# A helical minibinder against a putative Gordonia nitroreductase

We begin with a 92-residue minibinder that was modelled with two helices lying against its target, a putative nitroreductase from Gordonia.

The target sequence: MHELISQRWSARGYDAEATVSVDEVTEILDAGRWAPTWGRMQPVRFVVGLRGDETFDALTATLNRGNTTWAPAAGALILLCTTDDPSDPKPDLYGGVDLGLALAQMILQCGALGLNGHPLAGFDKDSARTAFGIPADKKPLAMLAVGHLADPSTLSEKIRDRDAEPRERLPLDEVAFSGHWGEPFRAGPPAG

The starting design: GEKEREAIIEEMADLADAAVEVLKANANDDETKQLLKDMKKLLNQVTDMSEMGNDSEAPVKAATKKGIVLLKKFLKKFPGEPAAKALLKKLQ

Structure prediction before any mutation:
């Protein structure tokens, strides 16, 4: 597995003084807009705030309290929006898939730049629509916090403890099947 | 909607955080120590839910059910806590 993929994690402990540049965010946005989309529709749109600007402050104001404790220390916040058209449910459904593909590529690009990307969905979607004039045919679904990792000694105990939690995944034989649902594509390692 | 669900989750977080402090100060028996452990688990759960968003009813209902059980146990030991009484009434 590529090192950028294996080392990827969603940190909360960001350096509140280190900045993320316009050029760095531009590279992250390029990674997002080069993601494949259903039917080449390119439905994903971005609202970008850099810490210290009005857009960043407005994005912060939409956050649920669980994210206000850490996300404002990011150098940038990027809101991701996609198609909102309940009258045409197939492009609407795949708009969400397209957003997920863009987000995953953006997070990997953060790693390639020596940054950390943390996706979140705990924010008030109606407040975001109002704050940014998001049109009726688009909906905000996710936000990406982009930051520099802080020295752990500068973090609150709560953030340090949350960031130190073990990262785990289900075994491959529980998630990847061949022939029939639940039949492992690759048998798990023998016990012991 | 989501705003109302987030407000409930935030109120449970505030109360769980306050209850943890009361339970820490009074953790003299096994029952109170177990309630402290369970209240910390609820606090972590509702904090995670606020981070992920509360656009779905089922997780909020599950957390509310846990909250009711723990608030009743807490009020049995600390009946003079008006914020806990008010939240319990609101959740039921």
């Amino acid at each position: 597995m590529h090192e950028l993929i294996s080392q990827r994690w969603s940190a909360r402990g960001y350096d509140a003084e280190a900045t993320v540049s316009v050029d760095e965010v531009t590279e992250i946005l390029d990674a997002g807009r080069w993601a494949p989309t259903w039917g080449r529709m390119q439905p994903v749109r971005f609202v970008v705030g850099l810490r210290g600007d009005e857009t960043f402050d407005a994005l912060t104001a939409t956050l649920n309290r669980g994210n206000t404790t850490w996300a404002p220390a990011a150098g940038a916040l990027i809101l991701l929006c996609t198609t909102d058209d309940p009258s045409d449910p197939k492009p609407d459904l795949y708009g969400g898939v397209d957003l997920g593909l863009a987000l995953a590529q953006m997070i990997l690009q953060c790693g390639a730049l020596g940054l950390n990307g943390h996706p979140l969905a705990g924010f008030d979607k109606d407040s975001a629509r109002t704050a940014f004039g998001i049109p009726a045919d688009k909906k905000p679904l996710a936000m990406l916090a982009v930051g520099h990792l802080a020295d752990p000694s500068t973090l609150s105990e709560k953030i340090r403890d949350r960031d130190a939690e073990p990262r785990e995944r289900l075994p491959l034989d529980e998630v990847a099947f061949s022939g029939h649902w639940g039949e492992p594509f690759r048998a798990g390692p023998p016990a012991g | 909607g989501e705003k109302e669900r987030e407000a409930i989750i935030e109120e449970m977080a505030d109360l769980a955080d306050a209850a943890v402090e009361v339970l820490k100060a009074n953790a003299n028996d096994d029952e109170t120590k177990q309630l402290l452990k369970d209240m910390k688990k609820l606090l972590n759960q509702v904090t995670d839910m606020s981070e992920m968003g509360n656009d779905s009813e089922a997780p909020v209902k599950a957390a509310t059910k846990k909250g009711i059980v723990l608030l009743k146990k807490f009020l049995k030991k600390f009946p003079g806590e008006p914020a806990a009484k008010a939240l319990l009434k609101k959740l039921q």

Along the binder's first helix, Lys3 paired with target Asp124, Glu6 hydrogen-bonded to target Asn64, and Glu10 and Asp14 met target Arg65. On its second helix, Asp48 paired with target Arg162, Ser50 hydrogen-bonded to target Asn64 and Gly66, and Glu51 reached target Arg12 and Arg162.

All structures and binding changes here were computed, and none was checked by experiment. Each variant was built on and compared with the best design so far, which we will call the reference.

## The end of the second helix

E51W was evaluated for its effect on binding, and the prediction was unfavorable. Binder Glu51 had bridged two arginines, rested against target Gly66 and Asn67, and hydrogen-bonded through its backbone to target Asn67 and Gly122. The variant could not be placed reliably, so we can only infer that a bulky, neutral ring suited this charged site poorly.

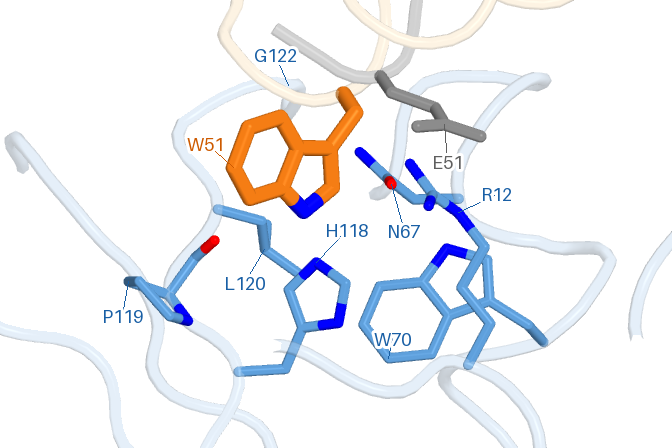
E51W, with the old side chain in gray, the new one in orange, and target residues including Arg12, Asn67 and Trp70 in blue. Throughout, dashed lines are the polar contacts of just the one model drawn; the text follows the consensus of the predictions, so the two can differ.

After E2A/S50N, predicted binding was worse than that of the reference. Binder Glu2, on the first helix, had only grazed target Phe123 and Lys125, whereas Ser50 had bonded to the backbone of target Gly66. Asparagine may have been too long for that bond, but there was no trustworthy pose, and the mutations were not separated.

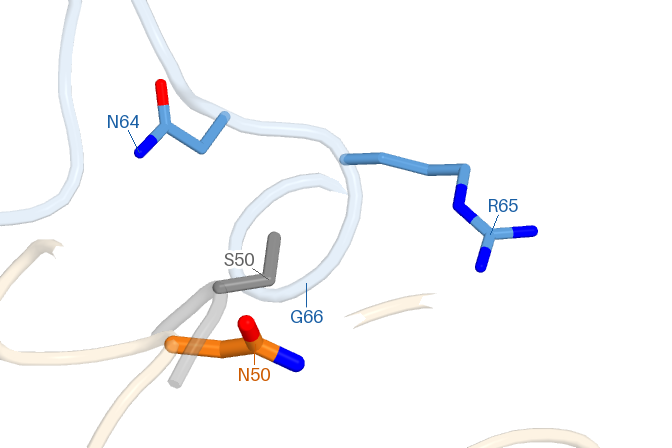
S50N beside target Asn64, Arg65 and Gly66.

With the reference as the baseline, E51S/G53E sharply lowered predicted affinity. Serine could not supply Glu51's salt bridges, and the new glutamate added bulk to a binder loop where Gly53 had skimmed target Asn64, Ala121 and Gly122. Either could have hurt, and no dependable structure emerged to help us choose.

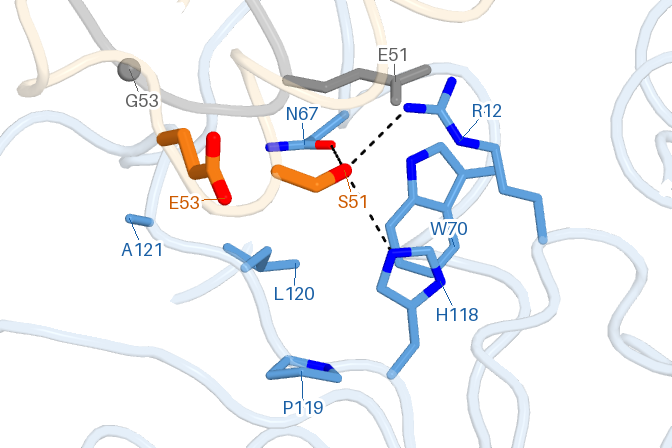
E51S/G53E with target Arg12, Asn67, His118 and Ala121.

The M52L variant was set against the reference, and its computed binding was inferior. Binder Met52 had made only glancing contact with target Ala121 and Gly122. Branched leucine might have fitted less easily than flexible methionine, but its placement was uncertain, and the contacts did not explain the loss.

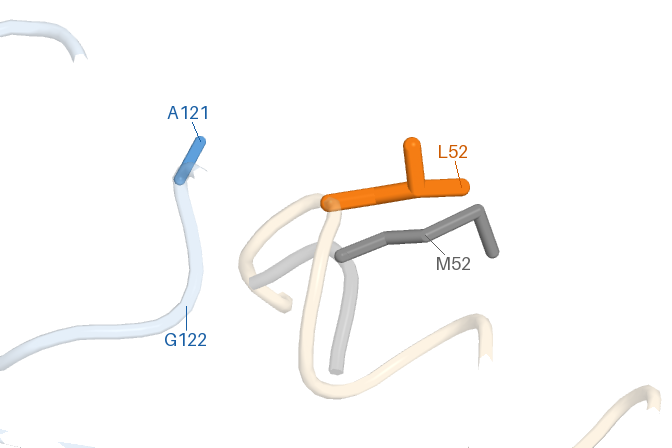
M52L next to target Ala121 and Gly122.

## Facing the target's basic residues

As a variant of the reference, D14N/D48L was predicted to bind about equally well, and it was not kept. Binder Asn14 traded a salt bridge with target Arg65 for a hydrogen bond and packing, while Leu48 scarcely reached target Arg162. New salt bridges, from binder Lys3 to target Asp126 and binder Asp17 to target Arg65, may have compensated.

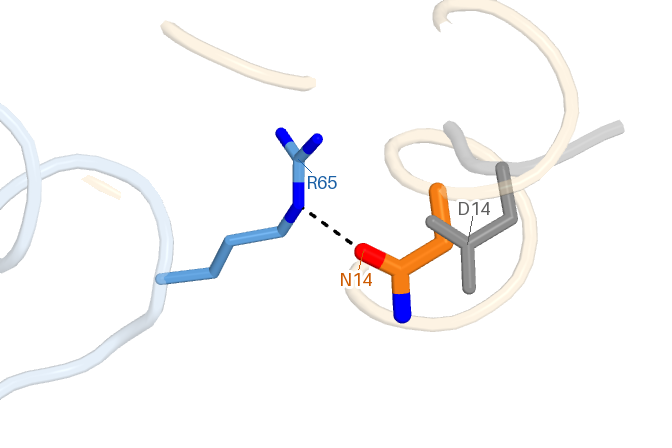
D14N alongside target Arg65.

When E51L was evaluated, the predicted effect on binding was strongly unfavorable. Leucine offered roughly glutamate's bulk, but no charge for target Arg12 and Arg162. No reliable pose was obtained, though the result suggested that filling the space at binder position 51 was not enough.

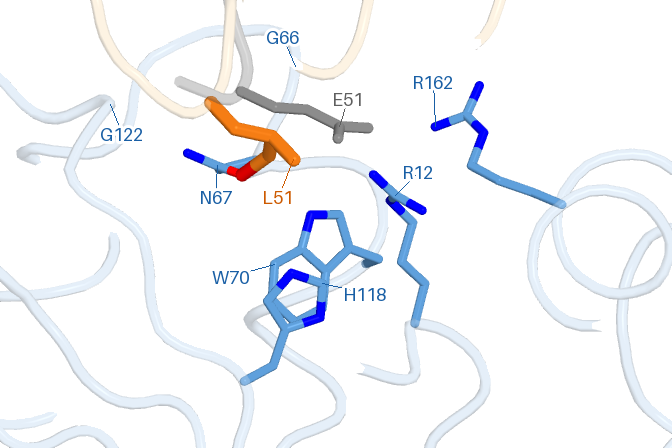
E51L among target Arg12, Asn67, Trp70 and Arg162.

Modelled binding after A13I/L43D was far better than that of the reference. On the first helix, Ile13 packed against target Arg65, which alanine had only brushed. On the second, Asp43 formed a salt bridge with target Lys158, where leucine had lacked a steady partner. Binder Asp17 also gained bridges to target Arg65 and Lys158, and binder Lys24 to target Glu157, although binder Asp48 lost its bridge to target Arg162.

Fuller packing and better charge matching plausibly both helped, but neither mutation was tested alone. The pair was carried forward as the new reference.

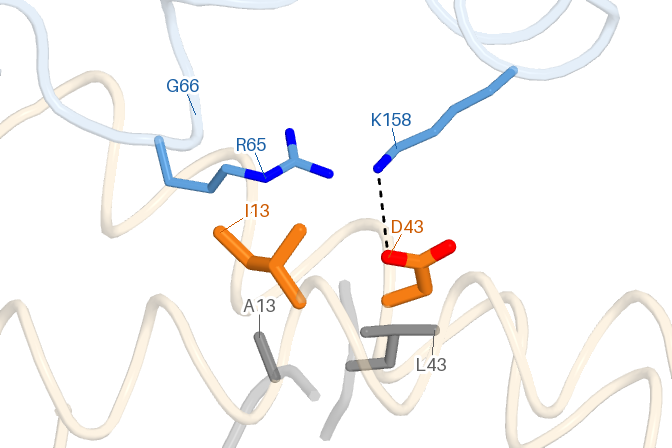
A13I/L43D with target Arg65, Gly66 and Lys158.

## Along the first helix

Relative to this new baseline, E2Q/E6D lowered predicted affinity. Binder position 2 gave up only a faint contact with target Lys125. Glu6 had packed against target Asn64 and hydrogen-bonded to it and to the Arg65 backbone, but Asp6 hardly reached Asn64. Shortening that acid was a plausible cause, though the pair did not isolate it.

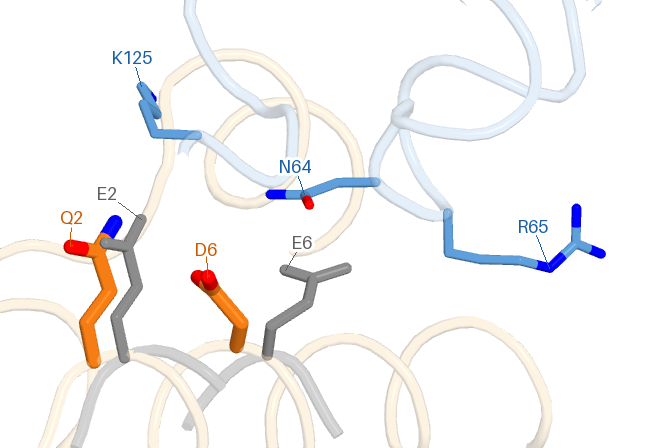
E2Q/E6D near target Asn64, Arg65 and Lys125.

Set against the reference, I13E/K24T was far inferior in computed binding. Binder Glu13 formed salt bridges with target Arg65 and Lys158, but notice the cost. The isoleucine packing disappeared, Thr24 lost lysine's bridge to target Glu157, and binder Asp17 and Thr47 let go of target Arg65 and Lys158, respectively. The new acid may have competed for partners that were already engaged.

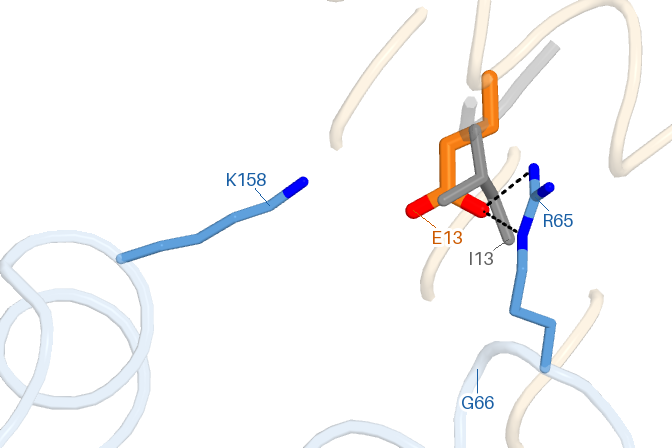
I13E facing target Arg65, Gly66 and Lys158.

K3H was predicted to be about as effective a binder as the reference, which stayed in place. Histidine replaced binder Lys3's salt bridge to target Asp124 with a hydrogen bond, suggesting that a full positive charge was dispensable here.

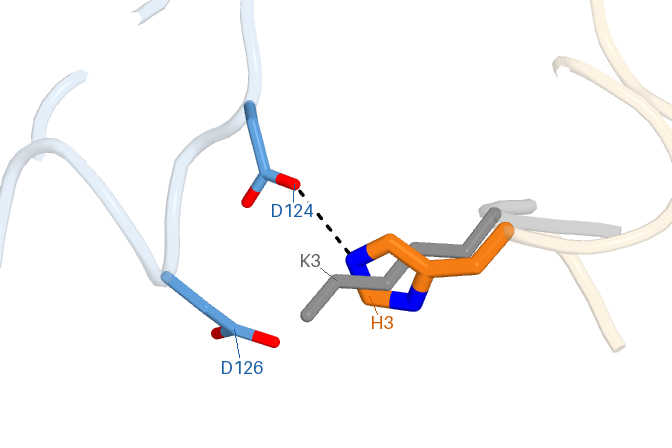
K3H beside target Asp124 and Asp126.

## Around target Arg12 and Gly66

E51D was assessed next, and the computed verdict on binding was strongly unfavorable. Aspartate kept the contacts that binder Glu51 made in this reference, with target Arg12, Asn67, His118 and Gly122, while binder Ser50 lost a hydrogen bond to the target Arg65 backbone. The shorter side chain may have strained the fit, but the contacts did not account for so large a drop.

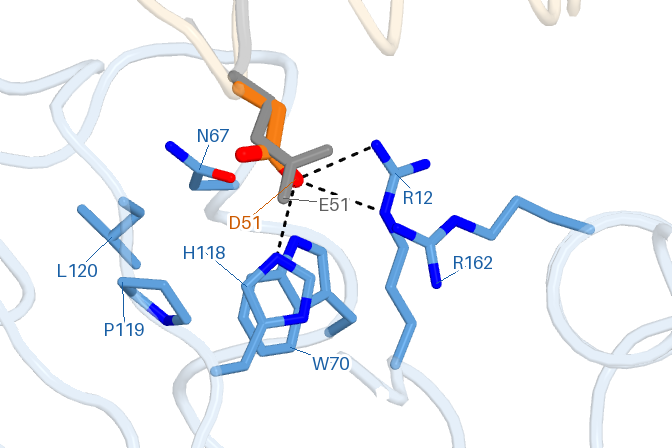
E51D among target Arg12, Asn67, His118 and Arg162.

After I13L/E51D, predicted binding was far worse than the reference's. Binder Asp51 now bridged both target Arg12 and Arg162, but Leu13 lost the packing against target Arg65, and binder Glu21 sat near the like-charged target Glu157. Since E51D alone had been very costly, we could not judge leucine's share.

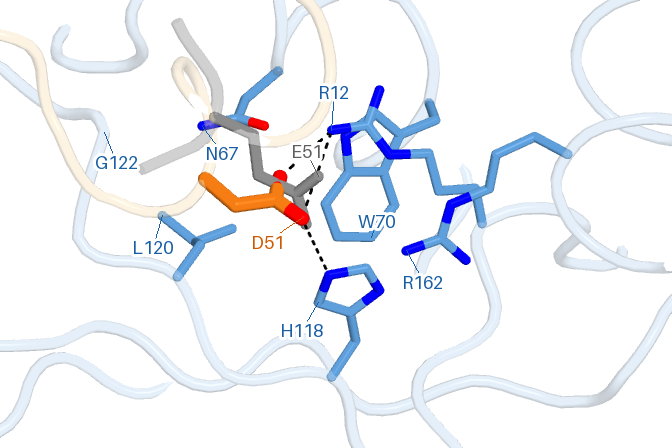
E51D in the double variant, with target Arg12, His118, Gly122 and Arg162.

Against the same baseline, D14Y/S50E greatly reduced modelled affinity. Binder Tyr14 merely grazed target Arg65, where aspartate had formed a salt bridge. Glu50 still bonded to the target Gly66 backbone and leaned on Asn64, but lost serine's bonds to Asn64 and Arg65. Binder Glu10 and Ile13 also stopped packing against Arg65, so the two larger residues together probably disturbed this whole patch.

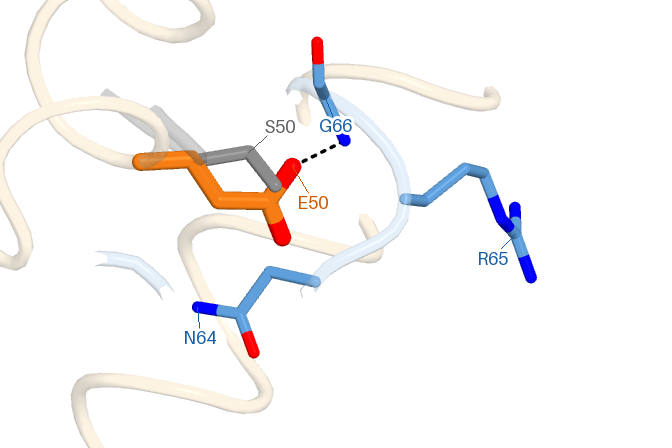
S50E against target Asn64, Arg65 and Gly66.

## The loop after the second helix

When D55Y was compared with the reference, its predicted binding was superior. Binder Asp55 had made no lasting contact, whereas tyrosine hydrogen-bonded to target Asn64. Binder Asn44 and Thr47 also gained contacts with target Arg162, although others were lost, including binder Glu6's hydrogen bond to Asn64. Tyrosine's longer reach and polar tip probably let the loop join the interface. This variant became the reference.

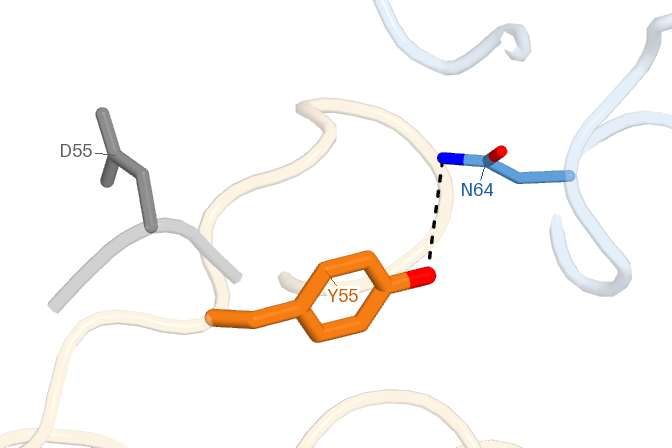
D55Y near target Asn64, with the old binder laid onto the new pose.

## Around target Lys158 and Arg162

D17F/N44S was predicted to be a weaker binder than this reference. On the second helix, Ser44 preserved asparagine's hydrogen bond to target Arg162. On the first, Phe17 found no steady partner, where aspartate had bridged target Arg65 and Lys158. That lost charge seemed the likelier cause, though it was not tested alone.

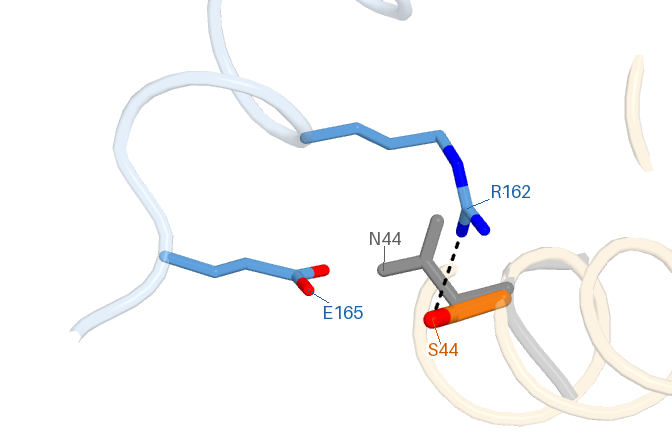
N44S with target Arg162 and Glu165.

D17W/E51T was evaluated for binding, and the computed call was unfavorable. Binder Trp17 lay against target Lys158, and Thr51 hydrogen-bonded to target Arg12, Gly66 and Asn67. Both positions thus stayed in contact but gave up their salt bridges, and the neutral replacements apparently did not make up the difference.

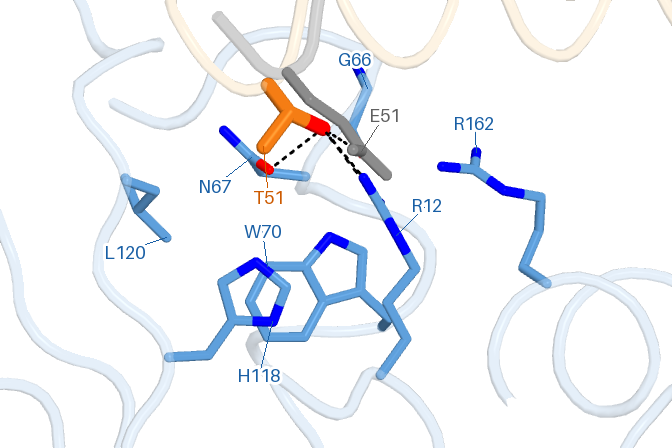
E51T among target Arg12, Gly66, Asn67 and Arg162.

With I13L/D17P, expected binding was worse than that of the reference. Binder Leu13 only brushed target Arg65 and Gly66, and Pro17 lost both of aspartate's salt bridges. Proline, lacking a backbone amide hydrogen, may also have unsettled the first helix.

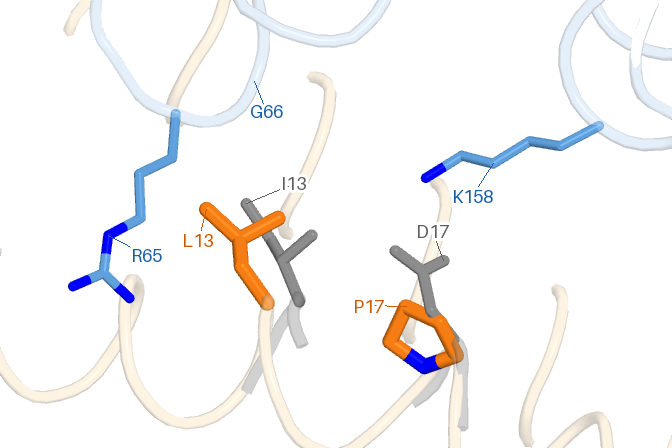
I13L/D17P opposite target Arg65, Gly66 and Lys158.

## Between target Asn64 and Ala121

G53S kept predicted affinity near the reference baseline and was not carried forward. Where glycine in the binder loop had made only light contact, serine hydrogen-bonded to target Asn64 and the Ala121 backbone. Those bonds may simply have offset the cost of displacing water or losing glycine's backbone freedom.

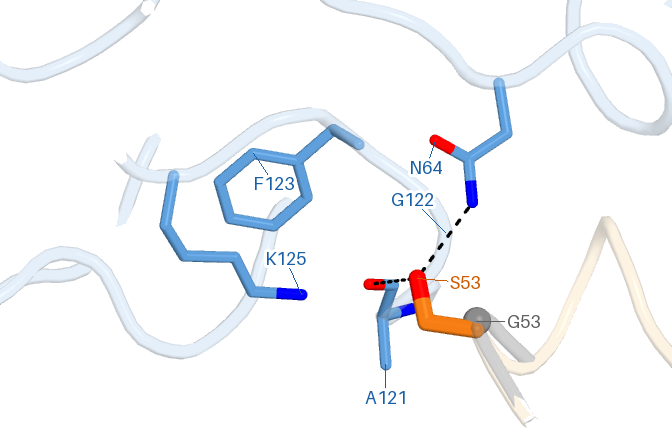
G53S beside target Asn64, Ala121 and Gly122.

## What this target wants from a binder

The best design overall carried A13I/L43D/D55Y. It was predicted to bind far better than the start, and its interface was modelled with confidence.

Its sequence: GEKEREAIIEEMIDLADAAVEVLKANANDDETKQLLKDMKKLDNQVTDMSEMGNYSEAPVKAATKKGIVLLKKFLKKFPGEPAAKALLKKLQ

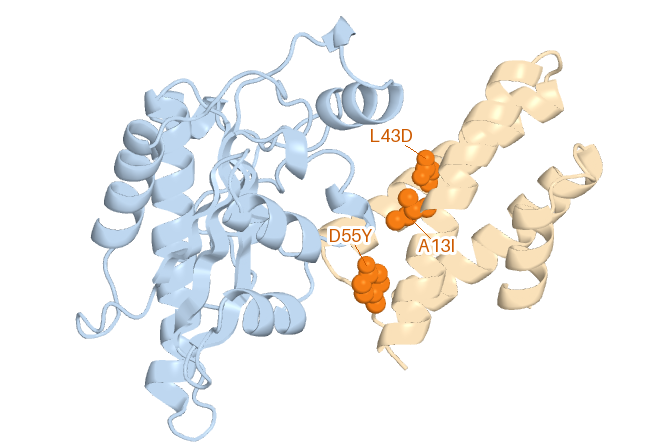
The final complex, with the target in pale blue, the binder in pale orange, and side chains that differ from the start as orange spheres.

So what did the predictions favor? Above all, they favored binder acids facing the target's basic residues: Glu51 at Arg12 and Arg162, Asp17 at Arg65 and Lys158, and Asp43 at Lys158. Binder Lys24 and Lys40 supplied the opposite charge for target Glu157. Position 51 appeared to need glutamate's length as well as its charge, since every variant that replaced it fared worse.

Around those charges, the predictions favored isoleucine at binder position 13 against target Arg65, as tested together with Asp43. They also favored a small serine at 50 against the target backbone, methionine at 52, and a tyrosine at 55 that could reach target Asn64. Binder positions 3 and 53, and 14 and 48 as a pair, tolerated some change.

The models argued against variants that put aromatics or proline at binder position 17, leucine or glutamate at 13, larger residues at 50, or a shorter acid at 6, although all of that evidence came from paired mutations. They also cautioned against adding contacts for their own sake, because a new salt bridge or hydrogen bond often came with no gain in predicted binding.